The nanobody covered a highly charged surface of the bacterial large ribosomal subunit protein bL21, made of beta strands and their adjoining loops and reaching to the C-terminus.

Target sequence: MYIVFEKDGFQYVADKGDVLKLQKIDVPEGEKIIIDKVLLLKDNDNVEIGKPYIEGVKLEAEVVEHGHDPTIIVYKYKRRKNYRRKKGHRQLYTRVKITNVLREE

Starting nanobody sequence: QVQLVESGGGLVQAGGSLRLSCAASGFTFSMHSMYWYRQAPGKEREWVAAIYSDDGETRYADSVKGRFTISRDNAKNTVYLQMNSLKPEDTAVYYCNVVVLRRGEPAKTYWGQGTQVTVSA

The two are predicted to dock like this:
Amino acid sequence: MYIVFEKDGFQYVADKGDVLKLQKIDVPEGEKIIIDKVLLLKDNDNVEIGKPYIEGVKLEAEVVEHGHDPTIIVYKYKRRKNYRRKKGHRQLYTRVKITNVLREE
Amino acid sequence: QVQLVESGGGLVQAGGSLRLSCAASGFTFSMHSMYWYRQAPGKEREWVAAIYSDDGETRYADSVKGRFTISRDNAKNTVYLQMNSLKPEDTAVYYCNVVVLRRGEPAKTYWGQGTQVTVSA
């Protein structure tokens, strides 16, 4: 199943079961999260398109891991004063797996 | 409407086994991932295991991997937790849960009443 969703102002494209890197989410590994803003679902011949979001649909996802991207280090002899700022700008992320499409019961 | 009823808990010696059951009703069981949690005295509730609705993939907390097995029977609307090689540290109330979306409401996590598991040394 092909999915387009929005989280924290970013849009993502995934297949169900994919692992995605999102902005840091303060939820322990193995726990679940809910993604509220679903733009599109495509399952073979069935396509659902939101206006802008599909009503009555949410995503259930599992937190797989937390981490941070490596900091790109500029050659530090000439940028010594800025060195601490670049180390302090690590992007924290949370990897999630889309585990279910929740529909209104 | 959503009801989850856990059973199968009890007192067991370390190294023993138990099988927990969770009977579910009030939602389309086959379309929902099911979860086991536990809460030991004086501790926060912690995740134990998950079984996903579509592919039946299972996930386990590191503390129970290789000892516990989650399974489901969609014909009986029941999820199971087979617990082997039990340790005193596994003593807790065990809960099943599910997330259900209702019209006009936020998605909500539903919990059962829990079943007590006590593992004696």
């Amino acid at each position: 199943m092909y999915i387009v969703f929005e989280k924290d102002g970013f849009q993502y494209v995934a297949d169900k079961g994919d692992v995605l890197k999102l902005q840091k989410i303060d939820v322990p590994e193995g726990e679940k999260i809910i993604i509220d803003k679903v733009l599109l679902l495509k399952d073979n011949d069935n396509v659902e398109i939101g206006k802008p979001y599909i009503e009555g649909v949410k995503l259930e996802a599992e937190v797989v891991e937390h981490g941070h991207d490596p900091t790109i280090i500029v050659y530090k002899y000439k940028r010594r004063k800025n060195y601490r700022r670049k180390k302090g700008h690590r992007q924290l992320y949370t990897r999630v797996k889309i585990t279910n499409v929740l529909r209104e019961e | 409407q959503v009801q989850l009823v856990e059973s199968g808990g009890g007192l067991v010696q370390a190294g023993g086994s138990l099988r927990l059951s969770c009977a579910a009703s009030g939602f389309t069981f086959s379309m929902h991932s099911m979860y086991w949690y536990r809460q030991a005295p004086g501790k926060e509730r912690e995740w134990v295991a998950a079984i996903y609705s579509d592919d039946g993939e299972t996930r386990y907390a590191d503390s129970v991997k290789g000892r516990f097995t989650i399974s489901r029977d969609n014909a009986k609307n029941t999820v199971y937790l087979q617990m082997n090689s039990l340790k005193p540290e596994d003593t807790a109330v065990y809960y099943c849960n599910v997330v259900v979306l209702r019209r006009g409401e936020p998605a909500k996590t539903y919990w059962g009443q829990g079943t007590q598991v006590t593992v004696s040394a």

Residues were numbered sequentially along each chain, not by an antibody scheme. Nothing was measured in the laboratory: all structures and effects on binding were computed.

Initially, the nanobody's CDR1 met target N100 and E105, CDR2 formed salt bridges with target K16, E62 and K97, and CDR3 lay across target I34, K58 and L102. Each step was made on the best design so far, the incumbent, and compared with it.

## Step 1: S33->E

Binding was evaluated for S33->E in CDR1, which was predicted to hurt it severely. The serine had only grazed target E60, T99 and N100. The variant could not be placed reliably, but a longer, acidic side chain may have been repelled by E60.

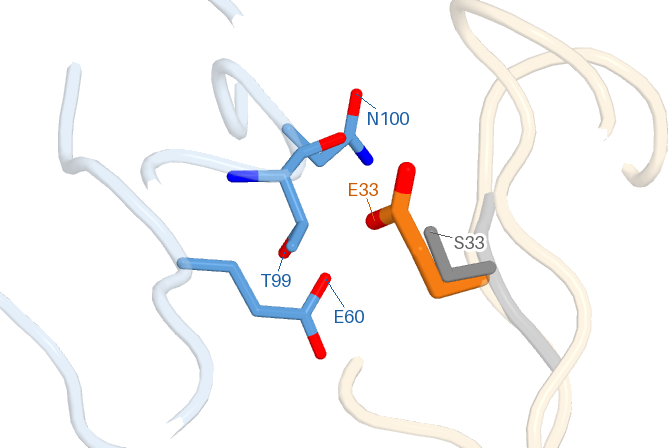
S33->E overlaid on the incumbent's pose near target E60, T99 and N100, with the old side chain gray, the new one orange and target residues blue. These views use one predicted model apiece and draw its polar contacts as dashes; the text follows the consensus of the predictions, so the two can differ.

## Step 2: R59->Y

The R59->Y variant showed greatly reduced predicted binding. This CDR2 arginine had formed a salt bridge with target E62. No dependable pose emerged, and tyrosine's lack of charge was a plausible cause.

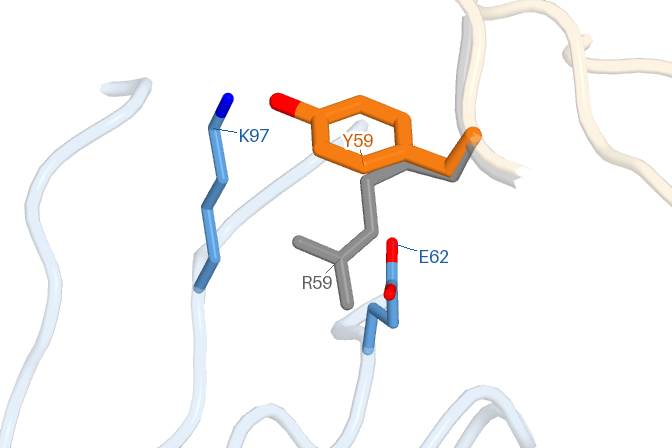
R59->Y overlaid on the incumbent's pose near target E62 and K97.

## Step 3: F27->Y, S33->T, V99->A, L101->I

With F27->Y and S33->T in CDR1 and V99->A and L101->I in CDR3, the modelled interaction was strongly disfavoured. Binder V99 had rested against target K32, I34, E60 and L102, and binder L101 against target G56 to K58 and L102 to E104. Shrinking one and reshaping the other may have loosened this packing, although the pose was uncertain and no substitution was isolated.

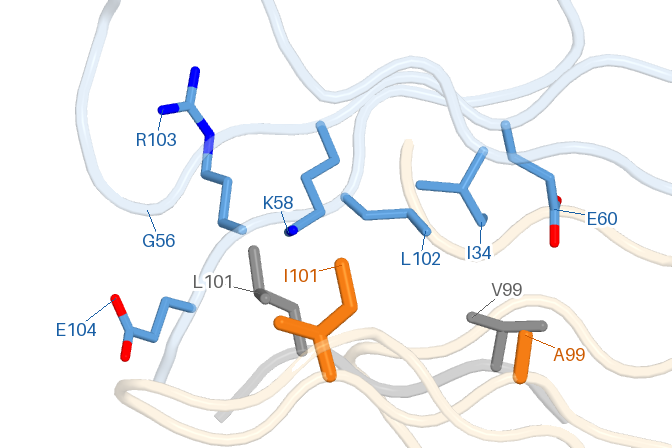
V99->A and L101->I near target I34, K58, E60 and L102.

## Step 4: R103->E

Swapped into the incumbent, R103->E in CDR3 sharply impaired computed binding. The arginine had lain against target E104. The variant's placement was unresolved, but charge reversal beside target E104 and E105 probably introduced repulsion.

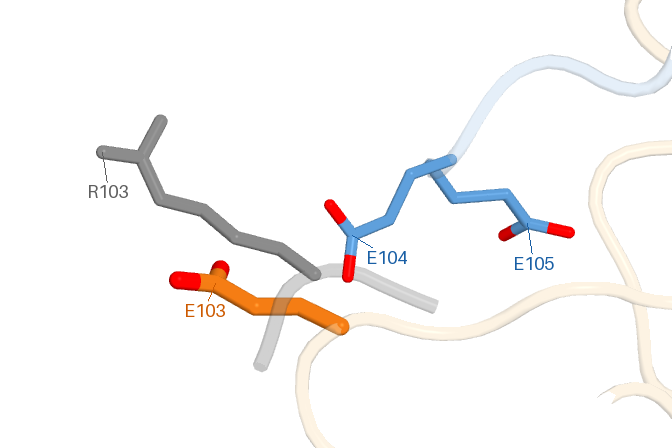
R103->E near target E104 and E105.

## Step 5: Y52->R, E57->D, R59->V, L101->T

According to the structural model, Y52->R, E57->D, R59->V and L101->T together decreased binding greatly. Binder Y52 and R59 had bonded to target E62, and binder E57 to target K97. These CDR2 contacts and the CDR3 leucine were altered at once, leaving no trustworthy pose and no single identifiable cause.

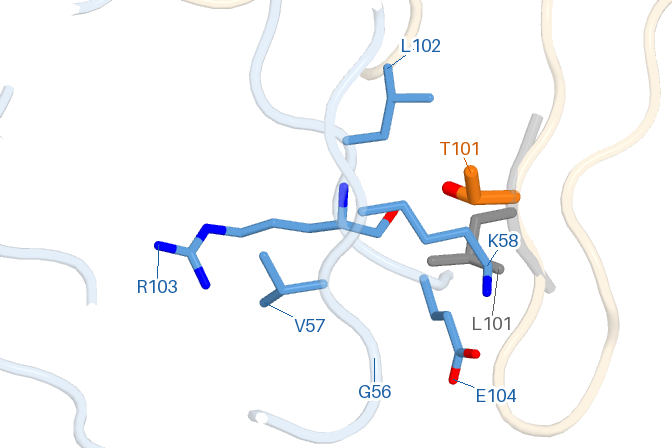
L101->T near target G56, V57, K58 and L102.

## Step 6: M31->L, Y52->R, R59->Y, L101->M

Following M31->L, Y52->R, R59->Y and L101->M, predicted affinity fell far below the incumbent's. Binder M31 had hydrogen-bonded to target N100 through its backbone. The new contacts could not be established, but R59->Y had been damaging alone and might have sufficed here.

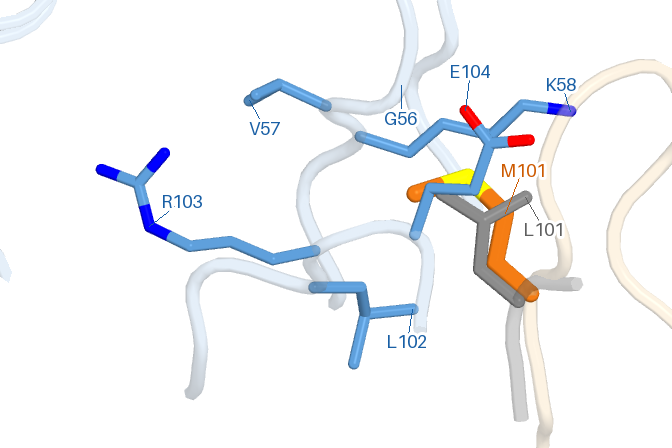
L101->M near target G56, V57, K58 and L102.

## Step 7: L101->V

Evaluated alone, L101->V hurt predicted binding badly. Besides its broad packing, the leucine had made a backbone-to-backbone hydrogen bond with target E105. No reliable pose resulted; the shorter, beta-branched valine presumably could not fill the same space.

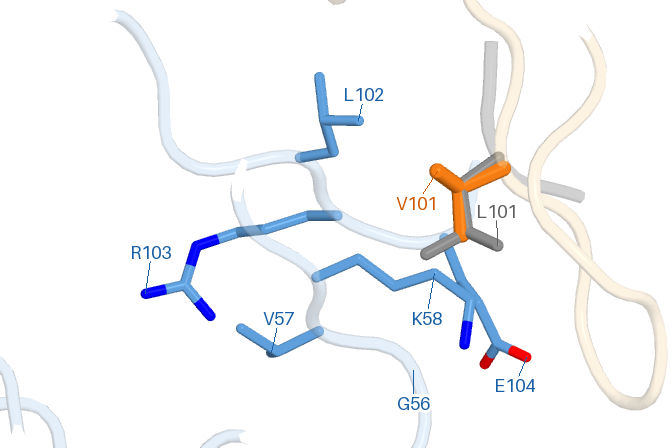
L101->V near target G56, V57, K58 and L102.

## Step 8: F27->K

The F27->K variant showed much weaker computed binding. The CDR1 phenylalanine had lain against target E105. Although lysine offered a complementary charge, the complex was poorly defined, suggesting that the ring mattered more, perhaps by supporting the loop.

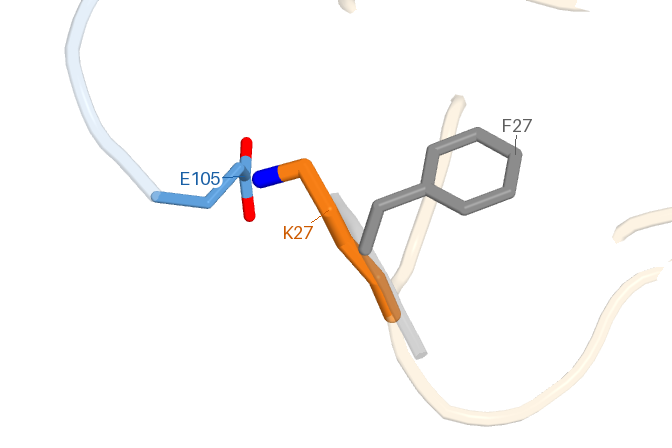
F27->K overlaid on the incumbent's pose near target E105.

## Step 9: S53->F

Under S53->F in CDR2, the predicted interaction was disfavoured. The serine had hydrogen-bonded to target N100. The pose became uncertain, possibly because phenylalanine added bulk and had no hydroxyl for that bond.

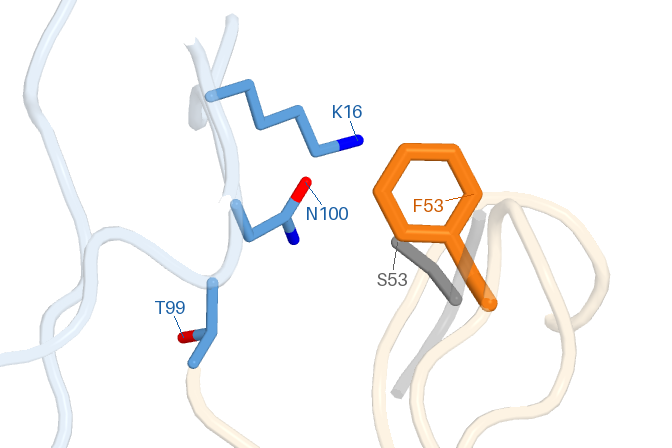
S53->F near target K16, T99 and N100.

## Step 10: M31->N

Introduced into the incumbent, M31->N in CDR1 boosted modelled binding and was carried forward. Both residues made the same backbone hydrogen bond to target N100, so the contacts did not explain the gain.

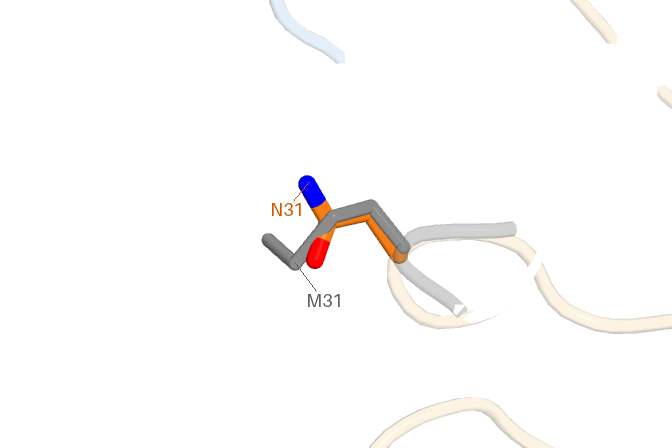
M31->N, with no target residue close enough to be drawn.

## Step 11: F27->L

According to the model, F27->L decreased binding. Leucine only brushed target E105, where the ring had made firm contact. Binder H32 gained a hydrogen bond to E105, while binder L101 lost contact with target G56. Hydrophobicity alone apparently did not replace the ring.

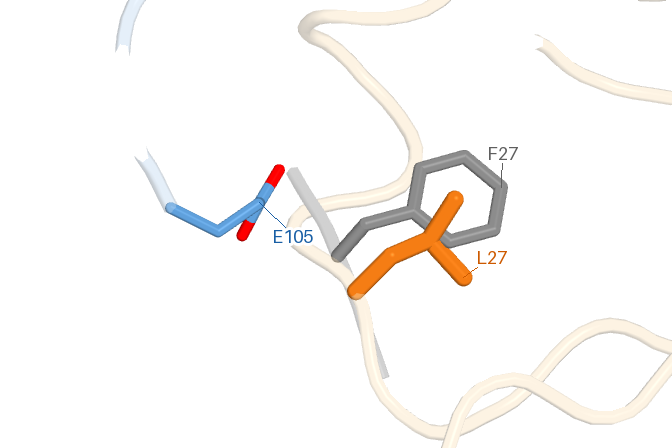
F27->L near target E105.

## Step 12: N31->T, Y52->D, L101->I, R103->G

After N31->T, Y52->D, L101->I and R103->G, predicted affinity dropped steeply relative to the incumbent. The substitutions put an acid where tyrosine had bonded to target E62 and removed the side chain resting on target E104. Either could have contributed, but the variant had no credible pose and the effects were inseparable.

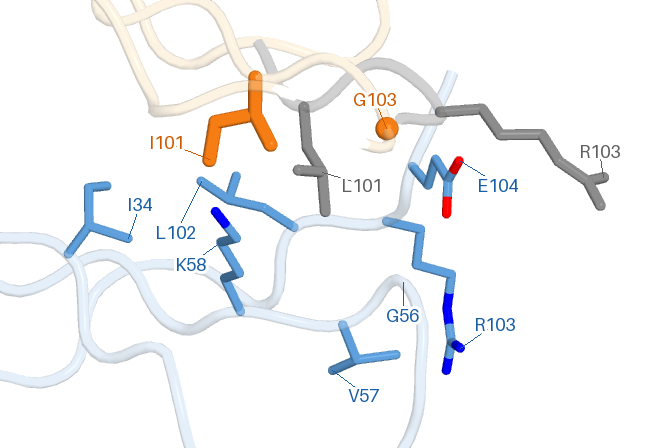
L101->I and R103->G near target K58, L102 and E104.

## Step 13: V99->P

Binding was assessed for V99->P in CDR3, which was predicted to hurt it greatly. Proline still met target K32 and E60 but lost target I34 and L102, and binder A107 also parted from I34. The loss of this hydrophobic contact, perhaps with backbone distortion, was a likely cause.

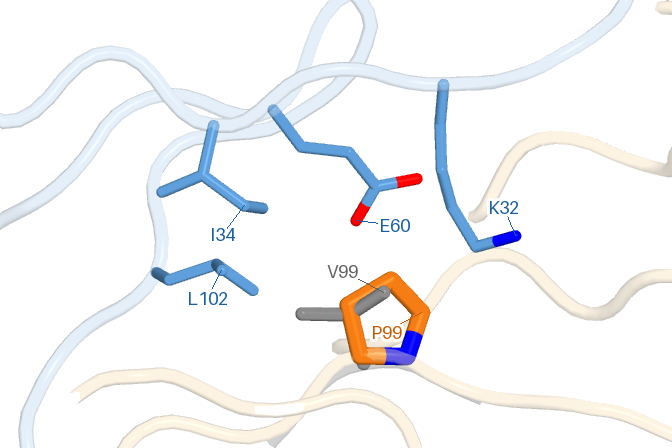
V99->P near target K32, I34, E60 and L102.

## Step 14: R102->L

The R102->L variant showed improved predicted binding and became the incumbent. In the previous incumbent, this CDR3 arginine had only skimmed target E104 and E105, whereas leucine settled against E105. Binder S33 and Y35 gained hydrogen bonds to target T99, and binder Y37 exchanged its bond to target E31 for one to the G30 backbone. Closer fit seemed to outweigh the loss of a poorly engaged charge.

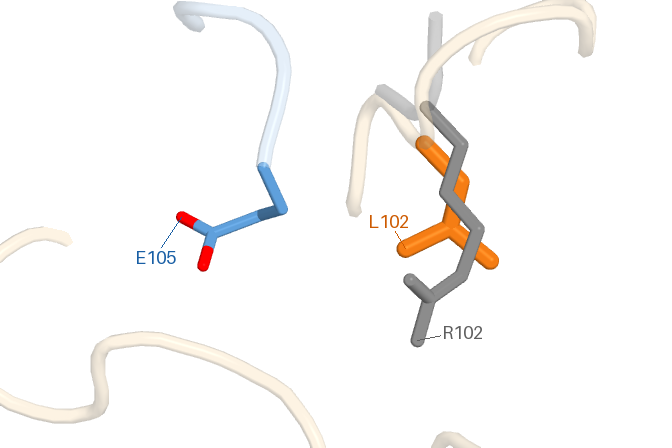
R102->L near target E105.

## Step 15: Y52->F

With Y52->F in CDR2, the computed interaction was heavily disfavoured. The ring touched target E62 and T99 but lost the hydrogen bond to E62 and the contact with target K97. The hydrogen bonds gained in step 14 also vanished, suggesting that the hydroxyl helped position the wider interface.

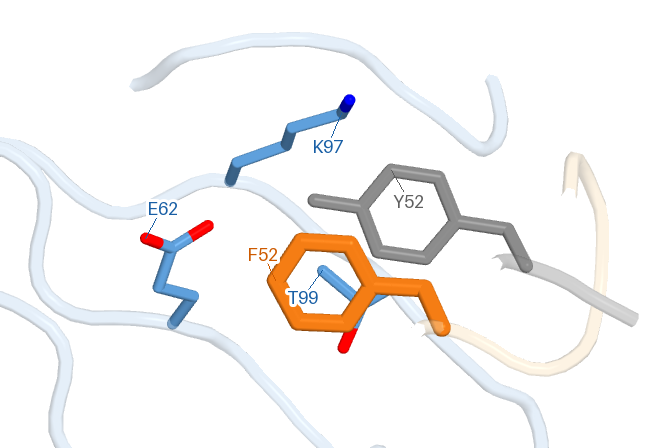
Y52->F near target E62, K97 and T99.

## Step 16: F27->Y, Y52->R, D54->N, L101->V

Placed in the incumbent, F27->Y, Y52->R, D54->N and L101->V greatly impaired predicted binding. Binder Y27 still met target E105, but R52 lost the bond to target E62 and brought a like charge near target K97, while N54 lost the salt bridge to target K16. Binder V101 kept its backbone bond but no longer reached target G56, V57 or R103. Any of these losses could have contributed.

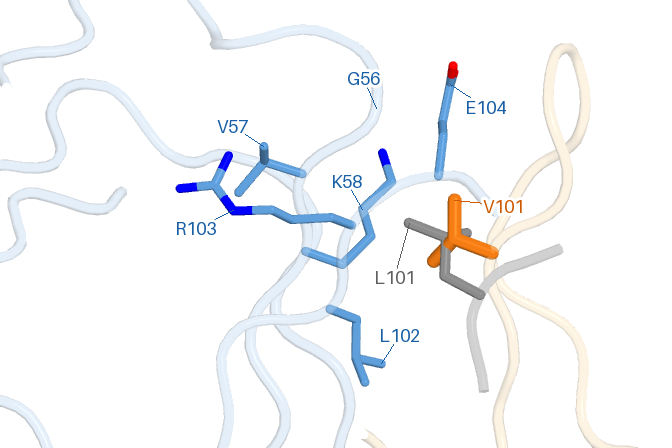
L101->V near target G56, V57, K58 and R103.

## Step 17: S33->N, R103->K, A107->V, T109->D

According to the model, S33->N in CDR1 with R103->K, A107->V and T109->D in CDR3 increased binding, and all were retained. Binder N33 hydrogen-bonded to target E60 and T99, where serine had bonded only to the T99 backbone. Binder K103 stayed against target E104, V107 touched target K58 as well as I34, and D109 turned a marginal contact with target K32 into a salt bridge. These additions plausibly outweighed the hydrogen bonds lost by binder Y35 and Y37, although none could be credited individually.

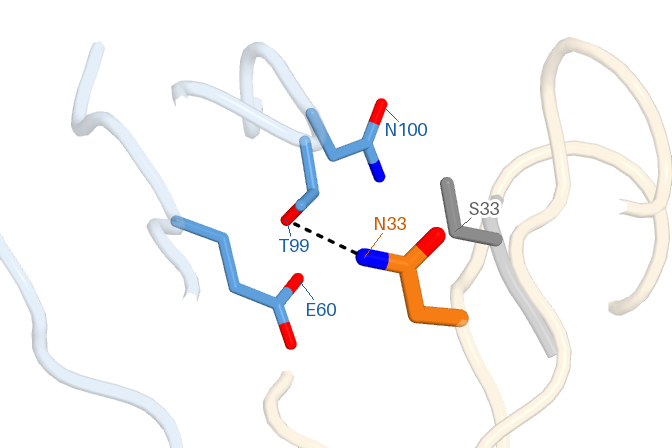
S33->N near target E60, T99 and N100.

## The resulting design

The best design carried M31->N, S33->N, R102->L, R103->K, A107->V and T109->D. Its interface was modelled with confidence, and its predicted binding far exceeded that of the start.

Final nanobody sequence: QVQLVESGGGLVQAGGSLRLSCAASGFTFSNHNMYWYRQAPGKEREWVAAIYSDDGETRYADSVKGRFTISRDNAKNTVYLQMNSLKPEDTAVYYCNVVVLLKGEPVKDYWGQGTQVTVSA

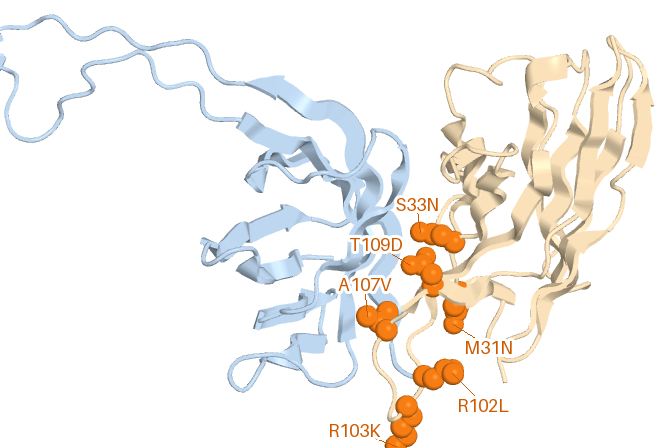
The final complex, with the target pale blue, the binder pale orange and side chains differing from the start as orange spheres.

The predictions favoured hydrophobic CDR3 contacts surrounded by matched polar groups. Binder V99 covered target I34 and L102, binder L101 reached target G56 and V57, and phenylalanine at binder position 27 and leucine at 102 suited the surface of target E105. Target E62 called for both the hydroxyl of binder Y52 and the charge of binder R59, and target E104 appeared to prefer a basic residue at binder position 103. Asparagine was favoured at binder position 31, for unclear reasons.

Support for binder N33, V107 and D109 came only from their combination, and the acidic binder residues D54 and E57, facing target K16 and K97, were never tested alone. The predictions argued against acids at binder positions 33 and 103, a bulky ring at 53, proline at 99, a shorter side chain at 101, and removal of the ring at 27.